# Replacements in a minibinder against a bacterial histidine phosphatase family protein

The target was a bacterial protein of the histidine phosphatase family. Its site consisted mostly of loops, combining aromatic and aliphatic side chains with an acidic stretch and a glycine-rich segment.

Target sequence: MLIYLIRHGETLGNRNRIVQIPETPLSDRGLDQAARLGERLRAHPIRHILASDLARADMTARAVSHGLGLEVESEPLLQERNFGDLRGTPYDELEEDLFGPDFAPPGGEAWEEFHERVDRAWQRICALALGLDGHLAVVTHGLVLHSLFQRHLALPGEEAPSGEGGAPRSIGNTSLTLVEIVDAETPEPLGSAGSGSPGASARGALADLPMTGRVVLLGCTEHLDAMPQEGAGGITGI

Starting minibinder, 67 residues: MSEEEKRKKELEELEKKYGLKLFRLMPKHGKEAALKELEEIEKDPEAKEIAARIKFQAQMQIDFFGY

Computed backbone of the complex, before any changes:
């Protein structure tokens, strides 16, 4: 059982250089990215799709669901950090460092509030994944993924999240990160191994144990390799 | 105030300084200009202890702004 962590496709907000609002849709390029991801995942044994209810994530998740014949479950805990009153602000009009350690957007989430919400999202993701006979797809946002890398995901070759640094590089639109759940104390995969073993007390303890996601594929965008490049002076740039 | 606490505050102010520098640079001059500046920041021996957090901030900016 794997968790498929997916960042939503490119949006019009990115192209227009404004802070996105909940309704900001995918760009035409973002729709193509999502369709290519959906095609890639058709043969994967995904049994459930959990997605942020913001338009850009929902639209990406629907491309994945279309090829799989699954419904999309909306999860507000997966929303991007709430920037409150700054939503809709042009990038060049931003006067404060939105990513500064002390920044709290008026009407939005301070970092601590955001990270605590993502911690709850992670608990829900793990609970769902451990109950599936197959894989879980999760469609979310860039800062949510960075919070997961910082607090819950261990990079290949590491046993624990870094606590600082976060993801080792930027996480691209529609990128695919594959994760398996391990017990942070005993780094063995946690699964539906209900064989009636003396581990019944261990099942009861899973709700209380910190769970780490071991990254087995990081930020893969191979489904995008055939896409025309924007900056290559290509014909699509016309 | 202990020397440890004074050092921690100095590092926090340095982190804010570099984070803001990258934040202002990236929308006007793009991702490549910001990454070049990050390389220079990572060479600053006073920034050694916070380099990972500054890099993380830069990656968040790149991803959030879609550069």
């Amino acid at each position: 059982m794997l968790i498929y962590l997916i960042r939503h496709g490119e949006t019009l907000g990115n192209r227009n250089r404004i802070v996105q609002i909940p309704e900001t849709p995918l760009s035409d390029r973002g729709l193509d990215q999502a369709a290519r991801l959906g095609e890639r995942l058709r043969a994967h044994p995904i049994r459930h799709i959990l997605a942020s209810d913001l338009a850009r994530a929902d639209m990406t998740a629907r491309a994945v669901s279309h090829g799989l014949g699954l419904e999309v479950e909306s999860e507000p805990l997966l929303q991007e950090r709430n920037f409150g009153d700054l939503r809709g602000t042009p990038y060049d009009e931003l006067e404060e460092d939105l990513f500064g350690p002390d920044f709290a957007p008026p009407g939005g989430e301070a970092w601590e509030e955001f990270h605590e919400r993502v911690d709850r999202a992670w608990q829900r993701i793990c609970a769902l994944a451990l109950g599936l006979d197959g894989h879980l797809a999760v469609v979310t946002h860039g800062l949510v993924l960075h919070s997961l890398f910082q607090r819950h995901l261990a990079l290949p070759g590491e046993e624990a999240p870094s606590g600082e640094g976060g993801a080792p590089r930027s996480i691209g639109n529609t990128s695919l990160t594959l994760v398996e759940i391990v017990d942070a104390e005993t780094p063995e995969p946690l699964g539906s191994a209900g064989s009636g073993s003396p581990g019944a007390s261990a099942r009861g303890a899973l709700a209380d144990l910190p769970m780490t996601g071991r990254v087995v594929l990081l930020g893969c965008t191979e489904h995008l390799d055939a896409m025309p490049q924007e900056g290559a002076g290509g014909i699509t740039g016309i | 105030m202990s020397e440890e606490e004074k050092r921690k505050k100095e590092l926090e102010e340095l982190e804010k300084k570099y984070g803001l520098k990258l934040f202002r640079l990236m929308p006007k001059h793009g991702k490549e200009a910001a990454l070049k500046e990050l390389e220079e920041i990572e060479k600053d021996p006073e920034a050694k202890e916070i380099a990972a957090r500054i890099k993380f901030q830069a990656q968040m900016q790149i991803d959030f702004f879609g550069y």

All structures and binding effects described here were computed rather than measured. In the starting model, the binder's first helix lay along the target's acidic loop around Asp97. Its third helix set Met60 and Phe64 against target Phe99, and Asp63 beside target Arg7. Each design was made from the best so far, the incumbent, and compared with it.

## Design 1: R53H, M60Y and D63K

Once the binder carried R53H, M60Y and D63K, its predicted affinity fell sharply. No reliable pose emerged. On the third helix, Arg53 had paired with target Glu164, Met60 had rested against target Phe99, Trp111, Leu143 and His146, and Asp63 had formed a salt bridge with target Arg7. Reversing the charge beside that arginine was a plausible cause, although the replacements were not separated.

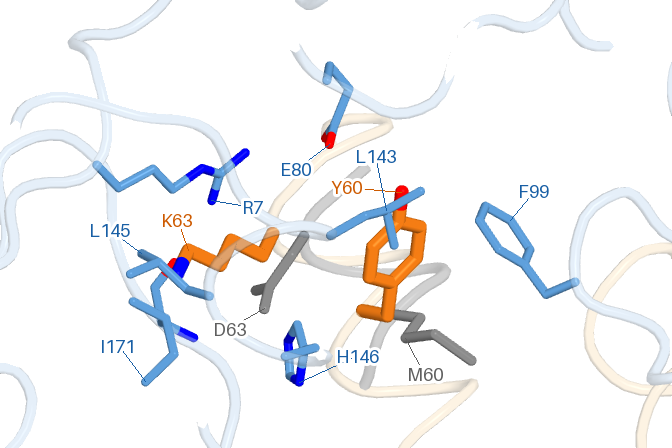
M60Y and D63K laid onto the incumbent's pose, with old side chains in gray, new ones in orange and target residues, including Arg7, Phe99 and His146, in blue. Only one of the repeated predictions is pictured each time, with dashes for its possible hydrogen bonds; some don't hold up in repeat predictions, and the text doesn't count them.

## Design 2: R24E

In the R24E variant, the modelled interaction was weakened. Arg24, on the binder's first helix, had only grazed target Glu95, and glutamate found no lasting partner. Binder Phe23 also lost contact with target Phe99. A negative charge probably suited this acidic loop poorly.

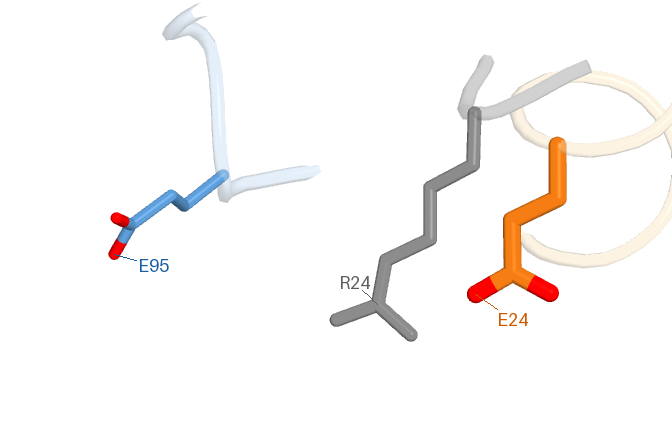
R24E beside target Glu95.

## Design 3: D63W

D63W was computed to be highly unfavorable for binding. The binder could no longer be placed with confidence. Besides pairing with target Arg7, its aspartate had hydrogen-bonded to target His146 and the backbone of Ile171. Tryptophan lacked the charge and was probably too bulky for this polar spot.

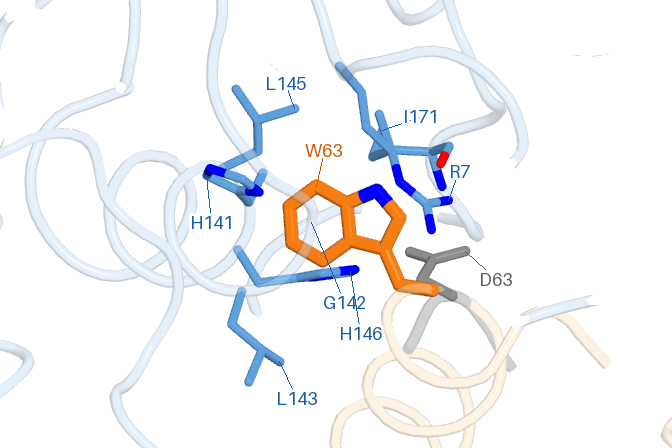
D63W laid onto the incumbent's pose near target Arg7, His146 and Ile171.

## Design 4: F56Y

F56Y was predicted to strengthen binding. This third-helix ring stayed against target His146, Gln150 and Gly166, exchanged Gly165 for Ala167 and Pro168, and gained a hydrogen bond to His146. Adding a hydroxyl while keeping aromatic packing apparently helped, even though binder Asp63 lost its salt bridge in this model. The design became the incumbent.

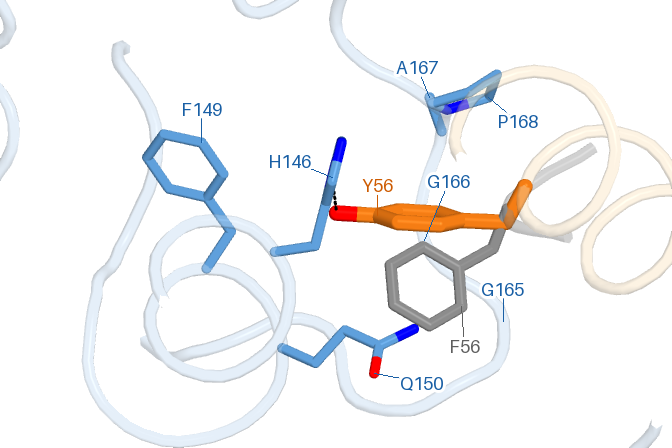
F56Y among target His146, Gln150, Ala167 and Pro168.

## Design 5: R24Y and D63E

With R24Y and D63E, the binder was expected to hold the target far less firmly. Its placement became uncertain. Binder Arg24 had hydrogen-bonded to the backbone of target Glu95, and binder Asp63 to target Arg7, His146 and Ile171. Glutamate kept the charge, suggesting that length also mattered at position 63, but R24Y may have contributed.

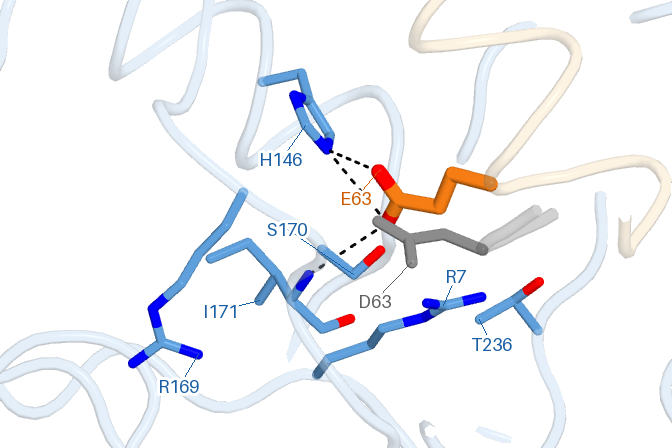
D63E near target Arg7, His146 and Ile171.

## Design 6: F23Q, Q57K and F64Y

When the binder carried F23Q, Q57K and F64Y, its computed affinity dropped steeply. Binder Gln23 traded broad packing on the acidic loop for hydrogen bonds to the backbone of target Glu96 and Leu98. Binder Lys57 stayed against target Phe99, while Tyr64 kept the old ring's contacts and added a hydrogen bond to the backbone of target Gln20. The lost packing, or a hydroxyl in largely nonpolar surroundings, may have outweighed the new bonds.

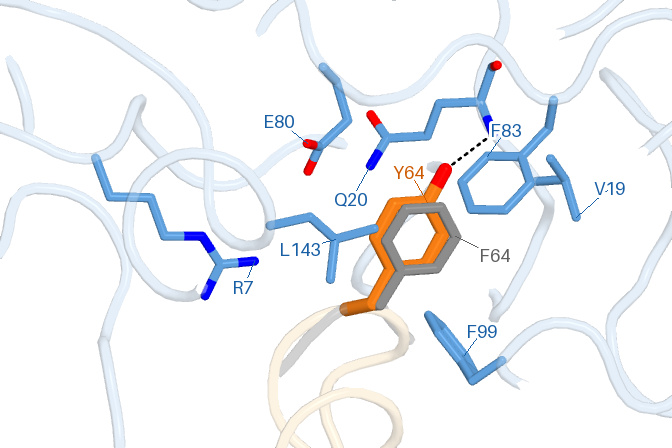
F64Y among target Gln20, Phe83, Phe99 and Leu143.

## Design 7: P27T and Q61M

In the variant with P27T and Q61M, the predicted interaction was strengthened. On the first helix, Pro27 had touched target Tyr91 and Asp92; threonine kept the Tyr91 contact and made a backbone hydrogen bond to target Arg17. On the third, Met61 gave up glutamine's hydrogen bond to Tyr91 but remained against target Phe99, plausibly a better match for a nonpolar side chain. Either could have supplied the gain, and both entered the incumbent.

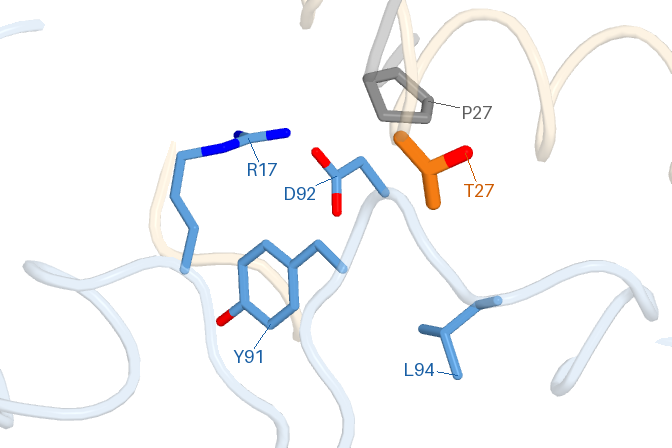
P27T beside target Arg17, Tyr91 and Asp92.

## Design 8: R53K and Y56E

R53K and Y56E together were roughly neutral for predicted binding. Binder Lys53 kept arginine's contact with target Glu164 and formed a salt bridge there. Binder Glu56 left target His146, Ala167 and Pro168 but hydrogen-bonded to Gln150 and the backbone of Gly165. New polar contacts may have offset the missing ring. The incumbent stayed.

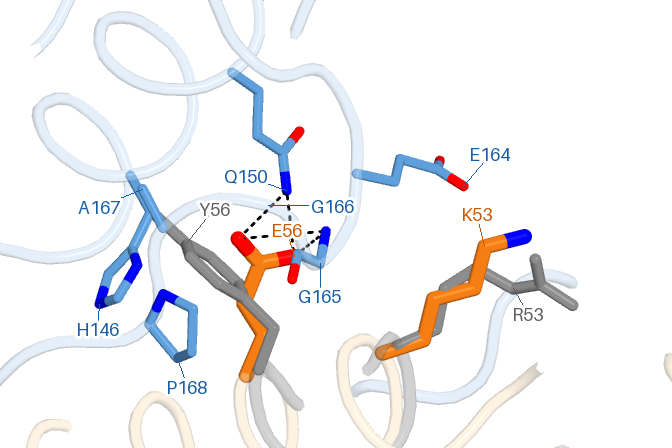
R53K and Y56E near target His146, Gln150, Glu164 and Gly165.

## Design 9: F23Q

F23Q alone was predicted to weaken binding. Binder Phe23 had covered target Leu94 and the stretch from Glu96 to Phe99. Glutamine instead hydrogen-bonded to the backbone of Glu96 and Leu98, and the binder moved. In this setting, those bonds apparently did not repay the lost packing.

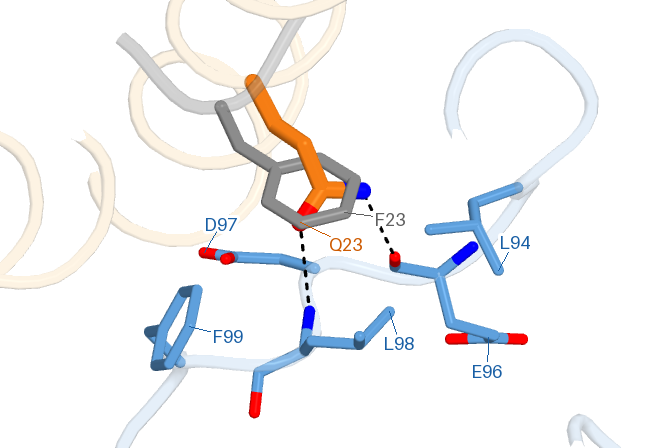
F23Q beside target Leu94, Glu96, Leu98 and Phe99.

## Design 10: K28E, L38I and I62K

With K28E, L38I and I62K, the modelled binder held the target much less firmly. Lys28, on the first helix, had paired with target Glu95 and hydrogen-bonded to the backbone of Asp92; glutamate did neither. Binder Leu38 and Ile62 had only brushed target Ile235. Afterward, Ile38 had no persistent contact, Lys62 touched target Ser170, and the pose had changed. Repulsion from the acidic loop was a likely contributor.

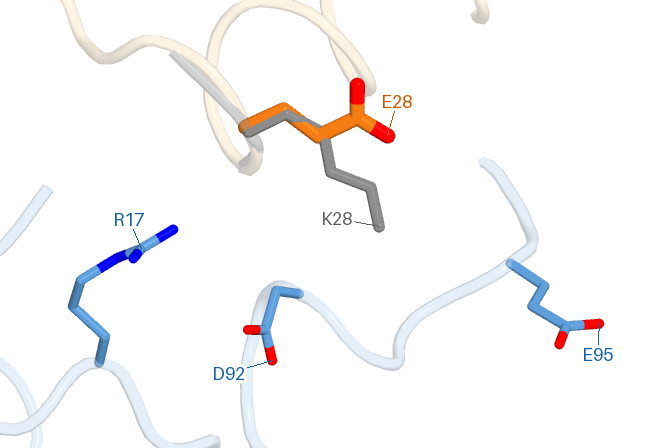
K28E near target Arg17, Asp92 and Glu95.

## Design 11: F23Q, Q57K and Q59Y

Once the binder carried F23Q, Q57K and Q59Y, its predicted affinity rose. Binder Gln23 again exchanged ring contacts for bonds to the loop's backbone, this time also resting on target Leu98. Binder Lys57 lost a hydrogen bond to target Asp97 but kept one to the backbone of Phe99. On the third helix, Tyr59 lay along target Pro168, Arg169 and Ser170, as glutamine had, while releasing Ile235.

Since F23Q alone had hurt, its companions presumably compensated, perhaps through tyrosine's broad face or lysine's charge near the acidic loop. All three were carried forward.

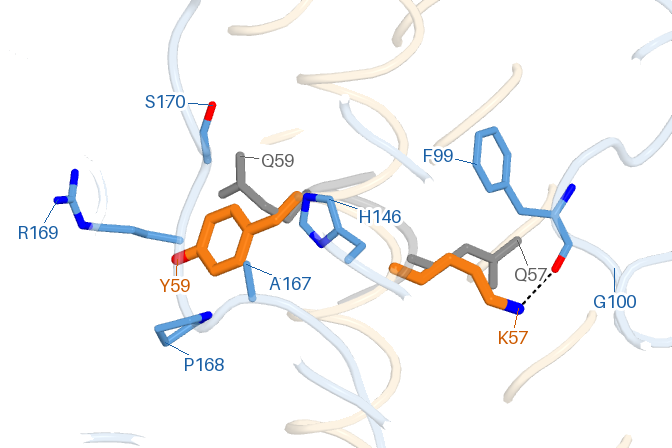
Q57K and Q59Y with target Phe99, Pro168, Arg169 and Ser170.

## Design 12: R24Y, K57A and F64L

In the variant with R24Y, K57A and F64L, the computed interaction was greatly weakened. Binder Tyr24 lost arginine's faint contact with target Glu95, and binder Ala57 no longer reached target Phe99. Binder Leu64 still touched target Phe83 and Phe99 but lost Leu98 and Leu143, and the binder was displaced. Shrinking two side chains probably left this hydrophobic patch underfilled.

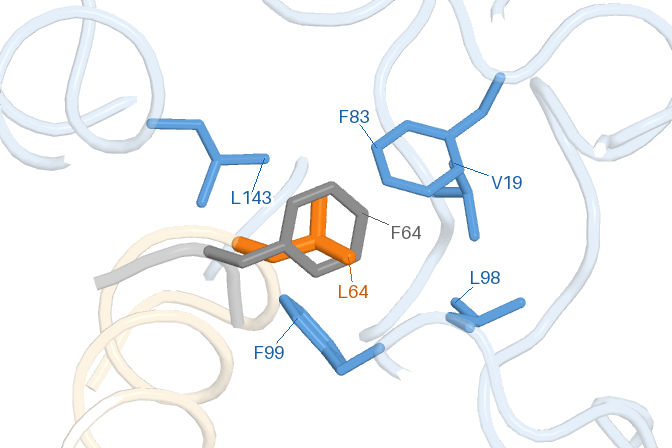
F64L among target Phe83, Leu98, Phe99 and Leu143.

## Design 13: Q23K, T27A and F64M

Q23K, T27A and F64M together were very unfavorable for modelled binding. In an altered pose, binder Lys23 bonded to the target backbone at Tyr91 and Leu94 rather than Glu96 and Leu98. Binder Ala27 lost threonine's contacts with target Arg17 and Tyr91, while binder Met64 kept most of the ring's partners except Leu98. The loss may have been spread over both helices.

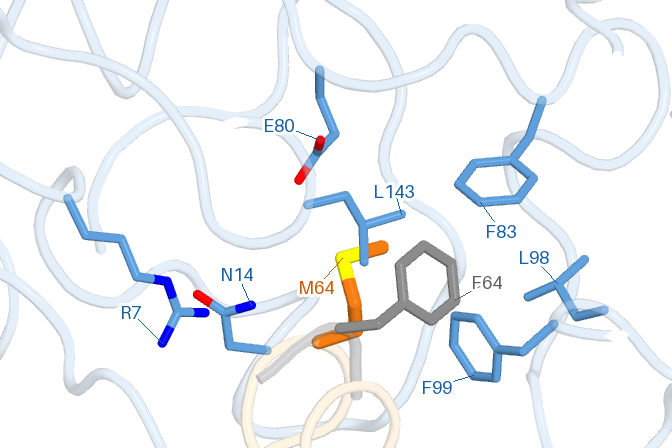
F64M near target Asn14, Phe83, Leu98 and Phe99.

## Design 14: Y59W, M60H and M61S

Y59W, M60H and M61S were predicted to weaken binding greatly. All three third-helix positions kept their partners, and Trp59 added a hydrogen bond to the backbone of target Pro168, so their contacts did not explain the drop. Possibly histidine and serine were too polar to replace methionines against target Phe99.

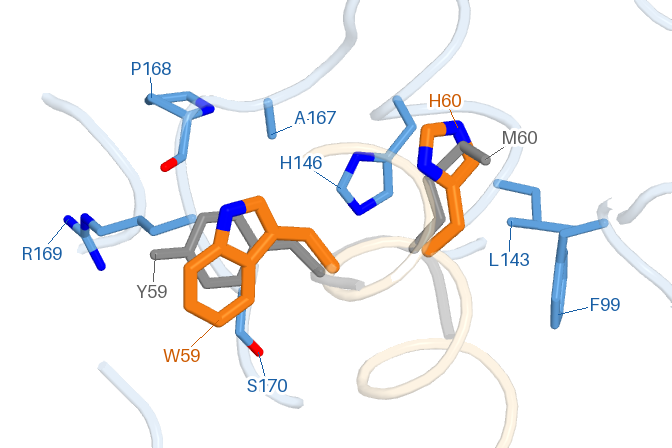
Y59W and M60H with target Phe99, Leu143, His146 and Pro168.

## Design 15: Q23F and T27M

With Q23F and T27M, the binder was expected to hold the target less firmly. Binder Phe23 regained broad loop packing but forfeited glutamine's hydrogen bonds. Binder Met27 kept threonine's contacts with target Arg17 and Tyr91. Either glutamine had become preferable in this setting or methionine carried a cost that the contacts did not reveal.

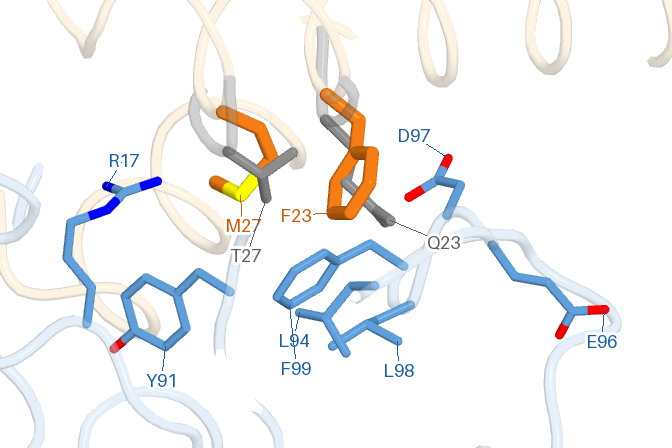
Q23F and T27M near target Arg17, Tyr91, Glu96 and Leu98.

## Design 16: Y59D

When the binder carried Y59D, its computed affinity fell. Aspartate still touched target Arg169 and Ser170 but lost Pro168. This single replacement suggested that tyrosine helped by packing on the proline, a common pairing for aromatic rings.

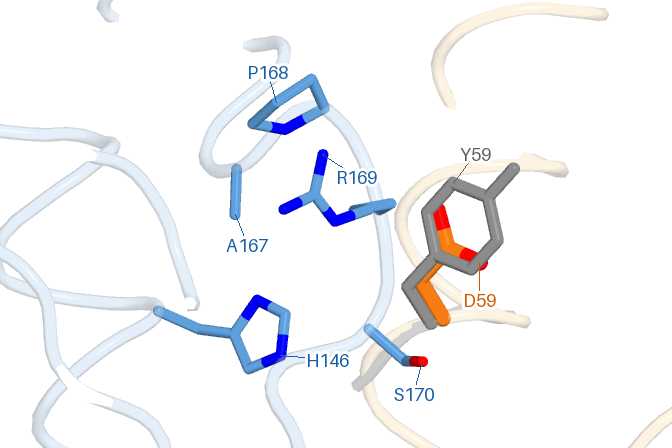
Y59D beside target Pro168, Arg169 and Ser170.

## The final design: F23Q, P27T, F56Y, Q57K, Q59Y and Q61M

Design 11, which inherited the replacements of designs 4 and 7, was the best overall. It was predicted to bind far better than the start, and its interface was modelled with confidence.

Final sequence: MSEEEKRKKELEELEKKYGLKLQRLMTKHGKEAALKELEEIEKDPEAKEIAARIKYKAYMMIDFFGY

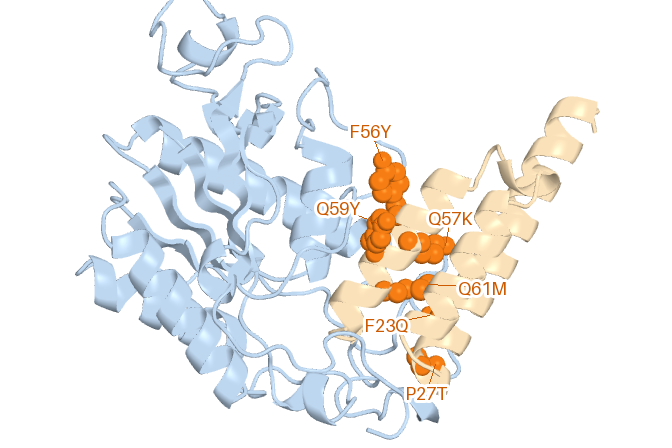
The final complex, with the target in pale blue, the binder in pale orange and side chains that differ from the start as orange spheres.

## What the target wanted from a binder

On the binder's third helix, the predictions favored a short, acidic Asp63 facing target Arg7 and His146, with nonpolar Met60, Met61 and Phe64 around target Phe99. Every design that replaced Met60, Asp63 or Phe64 fared far worse, although only Asp63 was replaced alone. Tyrosines at binder positions 56 and 59 suited the target loop from Gly165 to Ser170, though Glu56 was tolerated alongside Lys53.

Along the target's acidic loop, the favored binder had Lys16 paired with target Asp102, Lys57 against Phe99, and Thr27 between Arg17 and Tyr91. Binder position 23 depended on context, with glutamine favored only in combination. The predictions argued against acidic replacements near target Glu95, aspartate at binder position 59, larger side chains at 63 and, more tentatively, smaller or more polar ones at 60, 61 and 64.